Shaping a minibinder for DNA polymerase III subunit chi

The binder covers a surface of bacterial DNA polymerase III subunit chi made mostly of loops, with helices and a short stretch of strand alongside. Aromatic and aliphatic side chains lie there among polar and charged ones.

Target sequence: MTRISFFHGANDRLHAAAQWVAEAHRKSTPVLIYTPREEHAETLDRLLWTQTSLGFTPHCRTNAALAAETPVLITTQLDAPTDKRTLVNLSDDIPAGFDRFSHIVEIISLSNEVRLPGRDRFRFYREQGCSIESHDISKNA

Starting binder, 71 residues: NSWKNQWKVLALISRRLKKEYEAEGYSPEEVRARAHVAYVRANRILNAKKARGEPFKSIEEEADEVLRRIQ

The predicted pose of the binder on its target:
Amino acid sequence: MTRISFFHGANDRLHAAAQWVAEAHRKSTPVLIYTPREEHAETLDRLLWTQTSLGFTPHCRTNAALAAETPVLITTQLDAPTDKRTLVNLSDDIPAGFDRFSHIVEIISLSNEVRLPGRDRFRFYREQGCSIESHDISKNA
Amino acid sequence: NSWKNQWKVLALISRRLKKEYEAEGYSPEEVRARAHVAYVRANRILNAKKARGEPFKSIEEEADEVLRRIQ
């Protein structure tokens, strides 16, 4: 059964996501990041390269040559199989094939454009019987 | 010391190589590409040592050994 973690109250969705992923990498947790807008993928690419105090977070796109050996992947589409068991969802939709992941991380910023679709996804996951945890990160940013 | 610290070894290697590539005048894009390849090679080396049962020396000693092998 897929476990869901909601992190709400973020000031900036992409910065909060990059911070979460960098911490997961420090704990050796491979991650797939789903963000359907290319401009957001480019922003995450930059943030993961520059953000960590211990160097950088190794990452690439799912179609890159080193993808199979890279712990953090960024994709704008969820149409291909993946060996990553943890998904960071930065779309407004239920991720296609959500139940193939063991863990889905939802990053919710303060804007209604992100919050309201996020509430719909919370309801969906609850109706599916997923284990859901909520975390307030408004103080972390 | 312990293989739990493997991520610290990789972080040290990455930091040193990024600085070295920048100092050599590579473009930002090339620094990122070279650092990514180096991470993969370093991680393969460390994983192989761990799988063979080699004892973990120290963060700096492991990083120095790997740096010699990938350079």
């Amino acid at each position: 059964m897929t476990r869901i973690s909601f992190f709400h109250g973020a000031n900036d969705r992409l910065h909060a996501a990059a911070q979460w992923v960098a911490e997961a990498h420090r704990k050796s947790t491979p991650v797939l990041i789903y963000t359907p807008r290319e401009e957001h993928a480019e922003t995450l690419d930059r943030l993961l390269w520059t953000q960590t105090s211990l160097g950088f977070t190794p990452h690439c796109r799912t179609n890159a040559a080193l993808a199979a050996e890279t712990p953090v992947l960024i994709t704008t589409q969820l149409d291909a199989p993946t060996d990553k068991r943890t998904l960071v969802n930065l779309s407004d939709d239920i991720p296609a094939g959500f139940d193939r992941f063991s863990h889905i991380v939802e990053i919710i910023s303060l804007s209604n454009e992100v919050r309201l679709p996020g509430r719909d996804r919370f309801r969906f996951y609850r109706e599916q019987g997923c284990s859901i945890e909520s975390h307030d990160i408004s103080k972390n940013a | 010391n312990s293989w739990k610290n493997q991520w610290k070894v990789l972080a040290l290697i990455s930091r040193r190589l990024k600085k070295e590539y920048e100092a050599e005048g590579y473009s930002p894009e090339e620094v990122r590409a070279r650092a990514h390849v180096a991470y993969v090679r370093a991680n393969r080396i460390l994983n192989a040592k761990k799988a063979r049962g080699e004892p973990f020396k120290s963060i700096e000693e492991e990083a120095d050994e790997v740096l010699r092998r990938i350079q």

All structures and changes in binding described here are computed, and none is confirmed by measurement. Each mutant is made from, and compared with, the best design so far, called the reference. Mutations are always in the binder, whose first two helices face the target.

1. Q: H36M replaces a helix 2 histidine that rests against target C60, L66 and T70 and hydrogen-bonds to T70. Is the prediction better, worse or a tie? A: A tie, so the start remains the reference. Methionine reaches target F56, P58 and H59 instead, perhaps trading one set of contacts for another of similar worth.

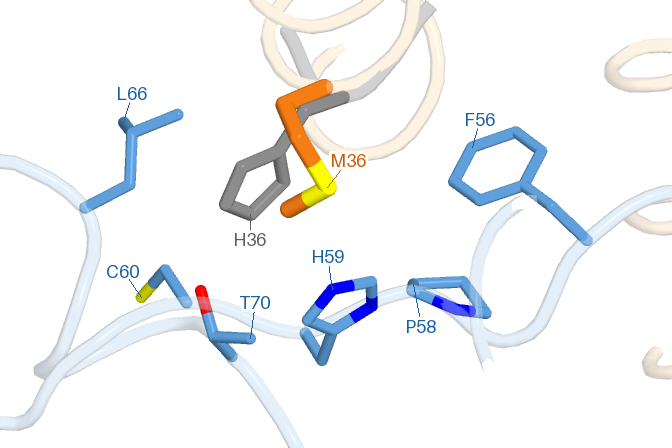
H36M beside target F56, P58, H59, C60, L66 and T70, with the old side chain gray, the new one orange and target residues blue. These views use one predicted model apiece and draw its polar contacts as dashes; the text goes by what most predictions agree on, which may be fewer bonds.

2. Q: R44E reverses the charge of a helix 2 arginine that forms a salt bridge with target E69. What is the impact on binding strength? A: Predicted strength decreases, and R44 stays. The mutant cannot be placed reliably on the target, plausibly because two negative charges now meet.

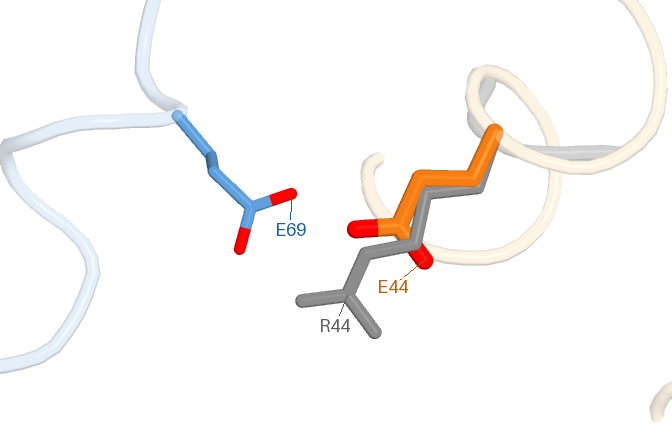
R44E near target E69, with the mutant laid onto the reference pose.

3. Q: H36L removes the histidine that touches target C60, L66 and T70. Should it go into the affinity-maturation round? A: Yes; it is predicted to boost binding, and this mutant becomes the reference. Leucine keeps the C60 and L66 contacts without the hydrogen bond to T70, suggesting that a well-fitted nonpolar group matters more here.

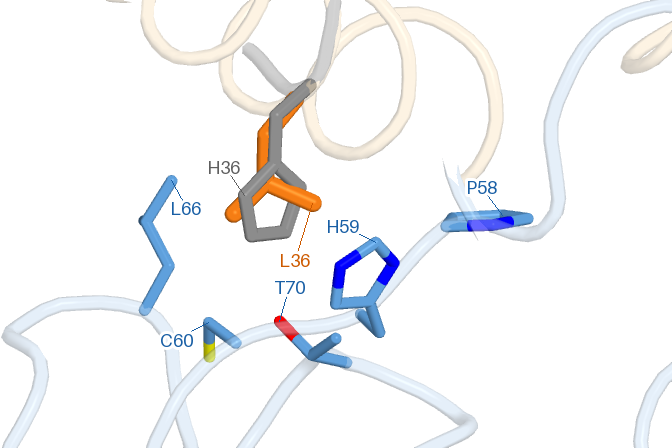
H36L among target P58, H59, C60, L66 and T70.

4. Q: R44V puts a short, uncharged side chain in place of the arginine paired with target E69. Does binding survive intact? A: No, it weakens sharply in the prediction, and R44 is kept. No dependable bound arrangement emerges. Valine cannot form the salt bridge, which is the likely cost.

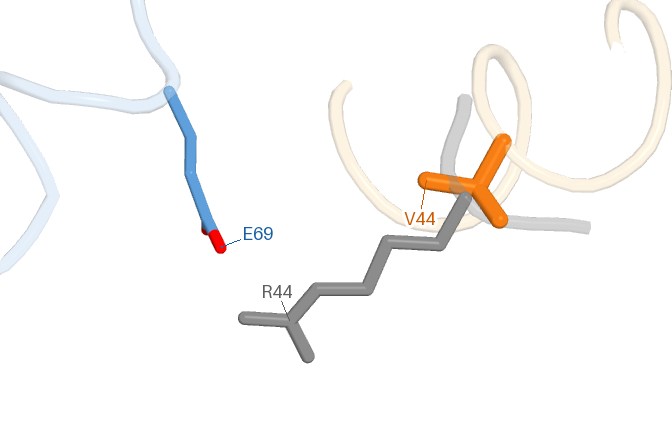
R44V and target E69.

5. Q: V40H changes a helix 2 valine that lies against target L66 and E69. Which tag fits: better, worse or tie? A: Worse, as computed, so V40 stays. The mutant's position on the target is uncertain. A larger, more polar ring may fit poorly where the compact valine sits.

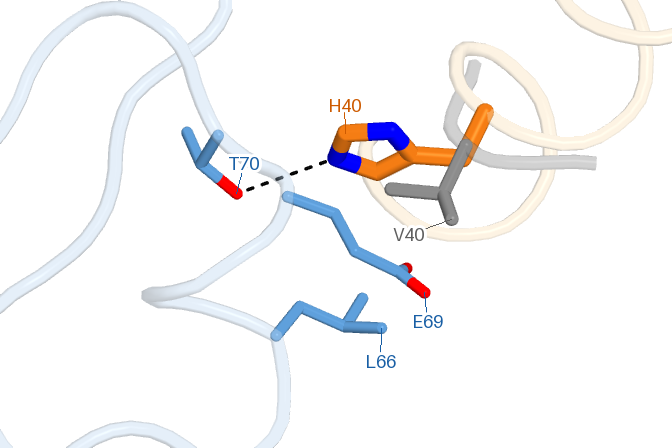
V40H beside target L66, E69 and T70.

6. Q: R32L and R44K change two helix 2 arginines. The first pairs with target D45 and leans on W49, while the second pairs with target E69. How does binding strength respond? A: Modelled strength falls steeply, and neither mutation is kept. No clear binding mode remains. Leucine cannot pair with D45 and lysine may reach E69 less well, but their effects cannot be separated.

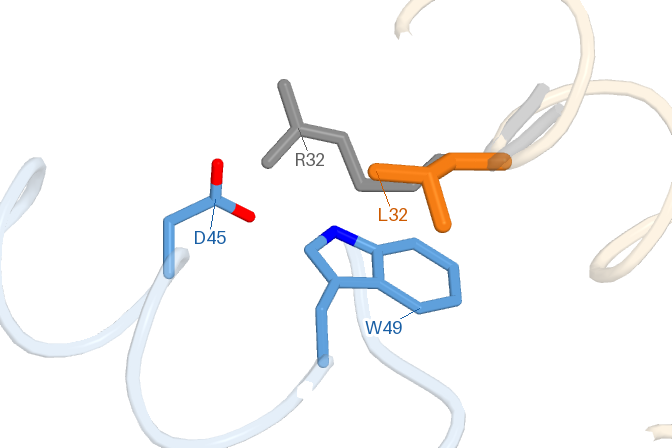
R32L beside target D45 and W49.

7. Q: R15K alters a helix 1 arginine that has no lasting contact with the target. Does it belong in affinity maturation? A: Optional; predicted binding seems unaffected, and the reference keeps R15. Lysine only grazes target S53 and G55, consistent with a peripheral position that accepts either positive side chain.

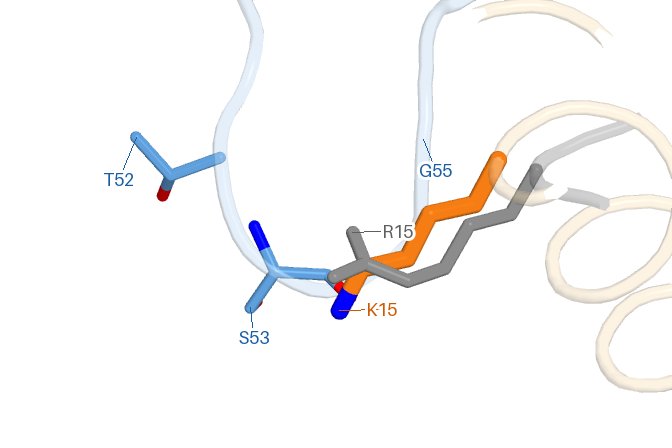
R15K near target T52, S53 and G55.

8. Q: L36S replaces the leucine nestled against target C60 and L66. Does binding come through intact? A: No, it is predicted to weaken greatly, so L36 stays. The mutant has no trustworthy placement. Serine is probably too small and polar to cover this nonpolar patch.

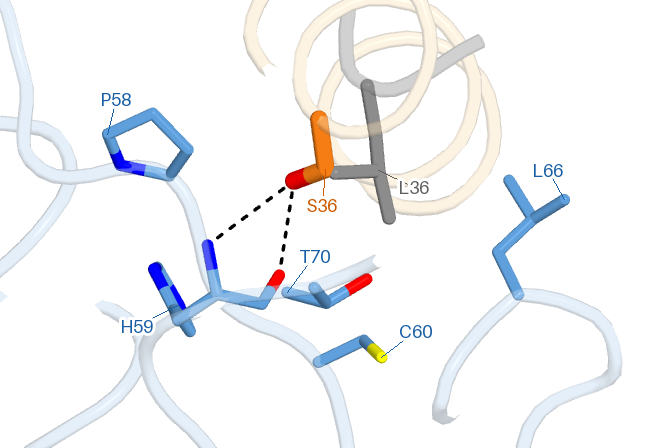
L36S among target P58, H59, C60, L66 and T70.

9. Q: L36M and R44W together change the leucine on target C60 and L66 and the arginine paired with target E69. Better, worse or tie? A: Far worse by prediction, and both are dropped. The bound arrangement is unresolved. Methionine only matches histidine in mutant 1, so it may surrender leucine's advantage, while tryptophan removes the salt bridge.

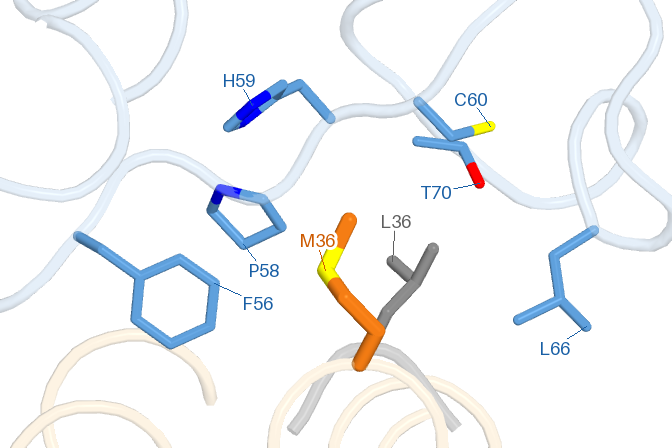
L36M among target F56, P58, H59, C60, L66 and T70.

10. Q: S14Y enlarges a helix 1 serine that touches target F56. What happens to binding strength? A: Computed strength is essentially unaffected, and S14 stays. Tyrosine also meets F56, but binder K18 loses its contact with target W49, which may offset any benefit from the ring.

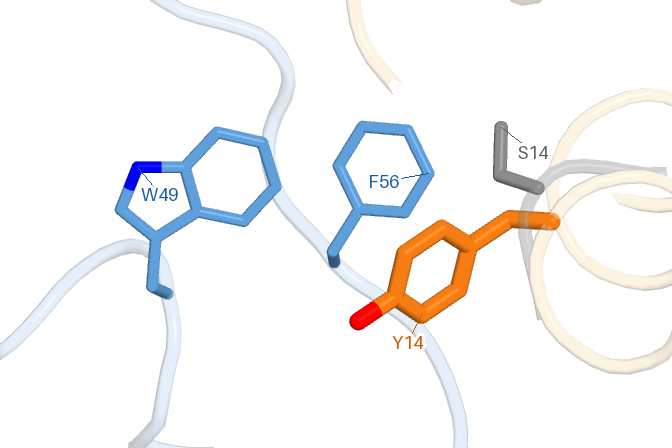
S14Y beside target W49 and F56.

11. Q: R32I replaces the arginine that pairs with target D45 and lies along W49. Should it go forward to affinity maturation? A: No; it is expected to undermine binding severely, and R32 remains. The mutant finds no convincing seat on the target. A short, branched, nonpolar side chain may lack the reach and polar tip that suit this spot.

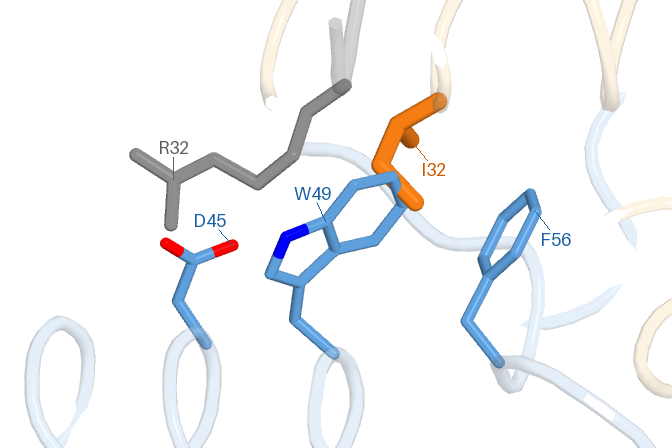
R32I near target D45, W49 and F56, with the mutant laid onto the reference pose.

12. Q: W7N shrinks a helix 1 tryptophan that rests on target R26 and L54. Does binding survive intact? A: Yes, and it is predicted to improve, making this mutant the reference. Asparagine hydrogen-bonds to the backbone of target H25. This part of the site may suit a small polar partner better than a bulky ring.

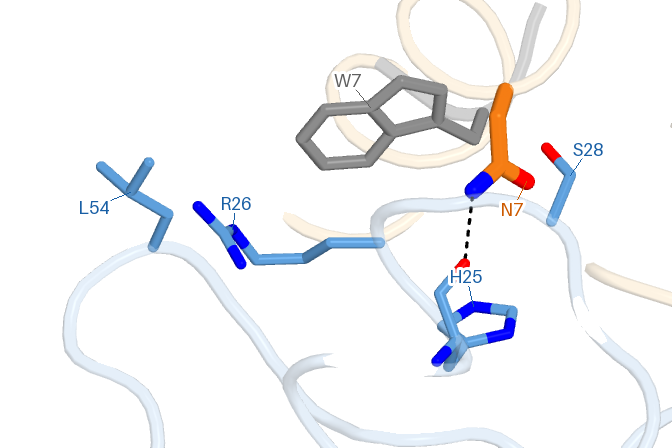
W7N beside target H25, R26, S28 and L54.

13. Q: L36T changes the leucine that now contacts target P58, C60 and L66. Is the mutant better, worse or tied? A: Far worse in the prediction, so L36 is retained. Its contacts cannot be assigned with confidence. Threonine is shorter, more polar and less suited to a helix, and any of these could contribute.

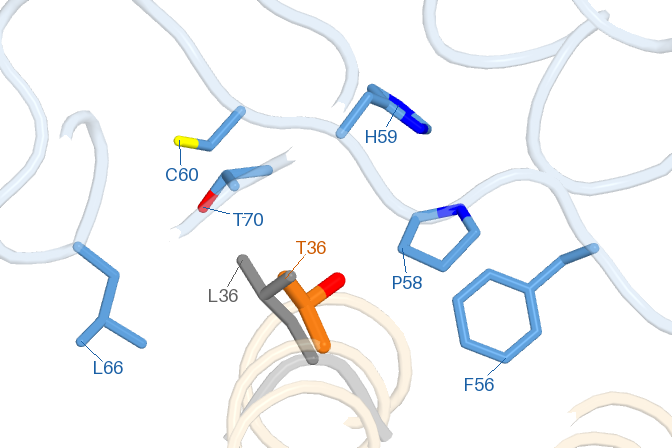
L36T among target F56, P58, H59, C60, L66 and T70.

14. Q: E22F changes a helix 1 glutamate with no stable target contact, and A35L enlarges a helix 2 alanine facing target W49 and F56. What is their impact on binding strength? A: Predicted strength increases greatly, and the double mutant becomes the reference. L35 lies against both rings, while F22 just brushes W49. Binder K18 gains a hydrogen bond to the target G55 backbone, binder R32 gains one to target H59, and binder L36 loses touch with target C60. Fuller coverage of the aromatic patch is a plausible reason, but neither mutation is tested alone.

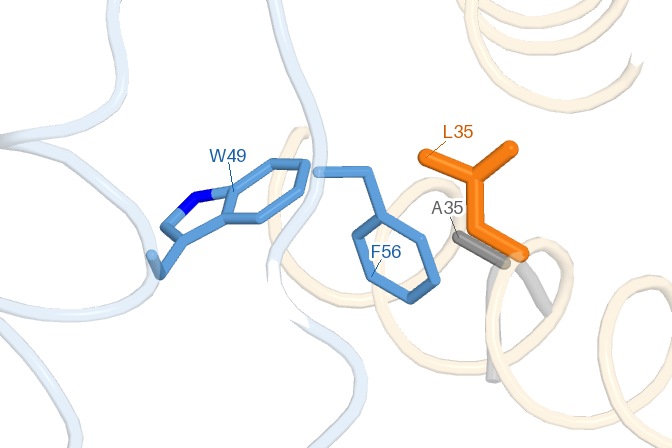
A35L beside target W49 and F56.

15. Q: L35F puts a ring in place of the leucine on target W49 and F56. Should it enter the affinity-maturation round? A: No; it seems to undermine modelled binding badly, and L35 stays. Phenylalanine keeps both contacts and adds target P58. Binder K18 and F22 now reach target F56, but binder S14 leaves it, binder V31 leaves target W49, and binder N7 switches its hydrogen bond from target H25 to S28. The extra bulk probably disturbs the surrounding fit.

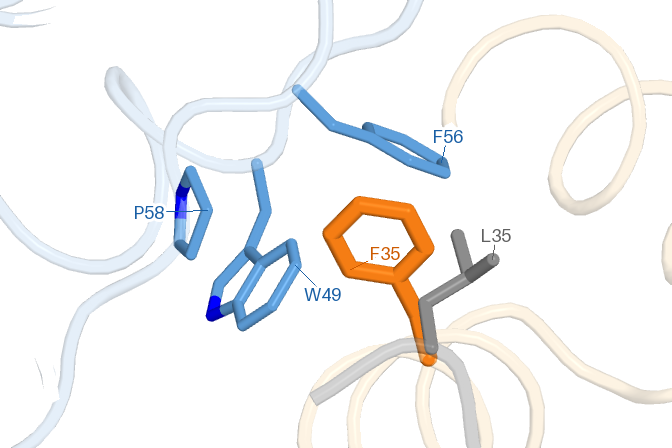
L35F beside target W49, F56 and P58.

16. Q: L36I changes the leucine on target P58 and L66, and V40K the valine on target L66 and E69. Does binding survive the pair? A: No, computed binding weakens sharply, and neither is kept. I36 touches L66 and E69 but not P58. K40 forms a salt bridge with E69, while binder R44 loses its own. Hydrogen bonds also shift: binder N7 moves from target H25 to R26 and S28, and binder K18 from target G55 to W49. Lysine may displace arginine and isoleucine may fit poorly, though the share of each is unknown.

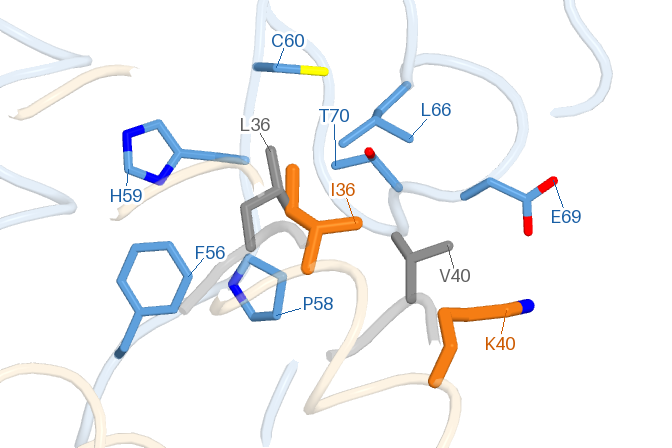
L36I and V40K near target P58, C60, L66, E69 and T70.

17. Q: R32E reverses the charge of the arginine that pairs with target D45, lies on W49 and hydrogen-bonds to H59. Better, worse or tie? A: A predicted tie, so the reference keeps R32. Glutamate loses the salt bridge yet retains the W49 contact and a hydrogen bond to H59. Set beside R32I, this suggests that a flexible side chain with a polar tip matters more than its charge, although the two mutants come from different references.

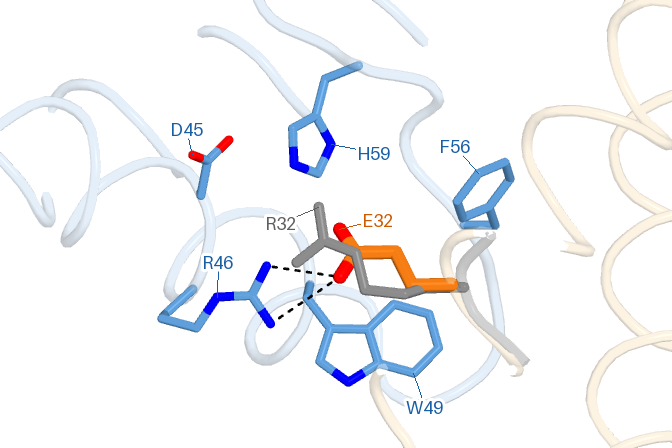
R32E among target D45, R46, W49, F56 and H59.

18. Q: L35F and Y39K replace the leucine on target W49 and F56 and a helix 2 tyrosine set against target H25, P58 and P71. How is binding strength affected? A: It is predicted to decrease greatly, and both are left out. No reliable complex emerges. Losing tyrosine's ring against the prolines may hurt, but L35F is already very costly alone, so the effect of Y39K is unclear.

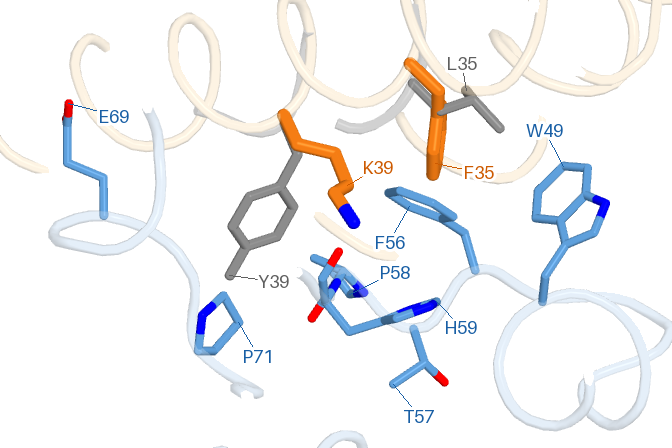
Y39K and L35F near target W49, F56, P58 and P71, with the mutant laid onto the reference pose.

19. Q: L36T is made in the current reference, where the leucine touches target P58 and L66. Should it join the affinity-maturation round? A: No; it is predicted to undermine binding severely, and L36 stays. Threonine only skims target F56, P58 and H59. Binder R15 gains contact with target L54, while binder R32 loses its hydrogen bond to target H59. Threonine again seems unable to fill leucine's place.

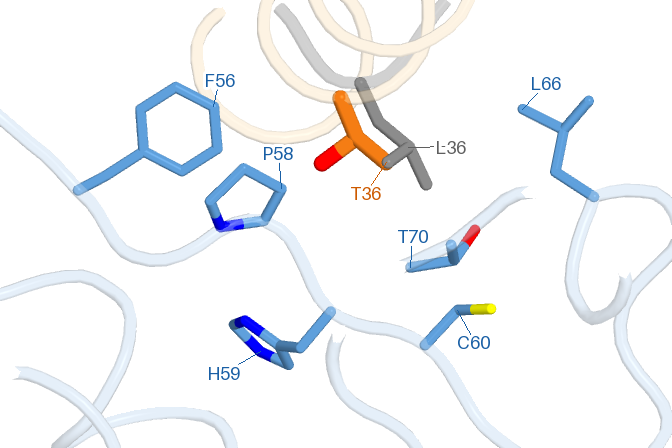
L36T beside target F56, P58, H59, C60, L66 and T70.

The best design overall is mutant 14, which carries W7N, E22F, A35L and H36L. It is predicted to bind far better than the start, and its interface is modelled with confidence.

Final sequence: NSWKNQNKVLALISRRLKKEYFAEGYSPEEVRARLLVAYVRANRILNAKKARGEPFKSIEEEADEVLRRIQ

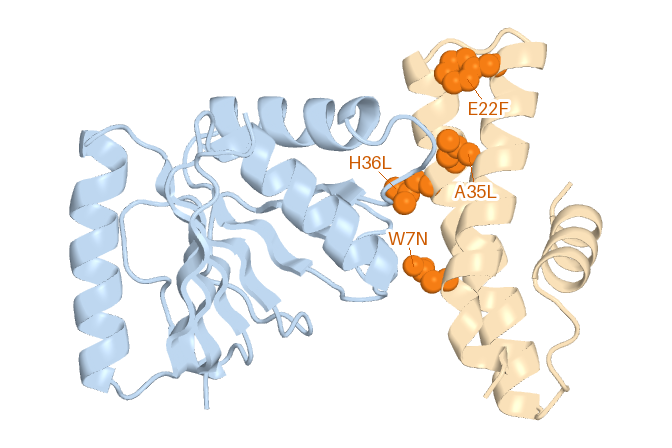
The final complex, with the target pale blue, the binder pale orange and the side chains that differ from the start as orange spheres.

The predictions favor a binder whose second helix lays well-sized nonpolar side chains on the target. Binder L35 covers target W49 and F56, supported by binder S14, K18 and V31, although its benefit is seen only together with binder F22. Binder L36 meets target P58 and L66, and binder V40 meets target L66 and E69. Binder Y39 lies against target H25, P58 and P71, but is never varied alone.

Around this core, the predictions favor arginine at binder position 44 to pair with target E69, asparagine at 7 to reach the target H25 backbone, and a flexible, polar-tipped side chain of either charge at 32. Positions 14 and 15 tolerate the mutations tried. The predictions argue against small polar residues at 36, phenylalanine at 35, histidine at 40, isoleucine at 32, and changes that break the salt bridge between binder R44 and target E69.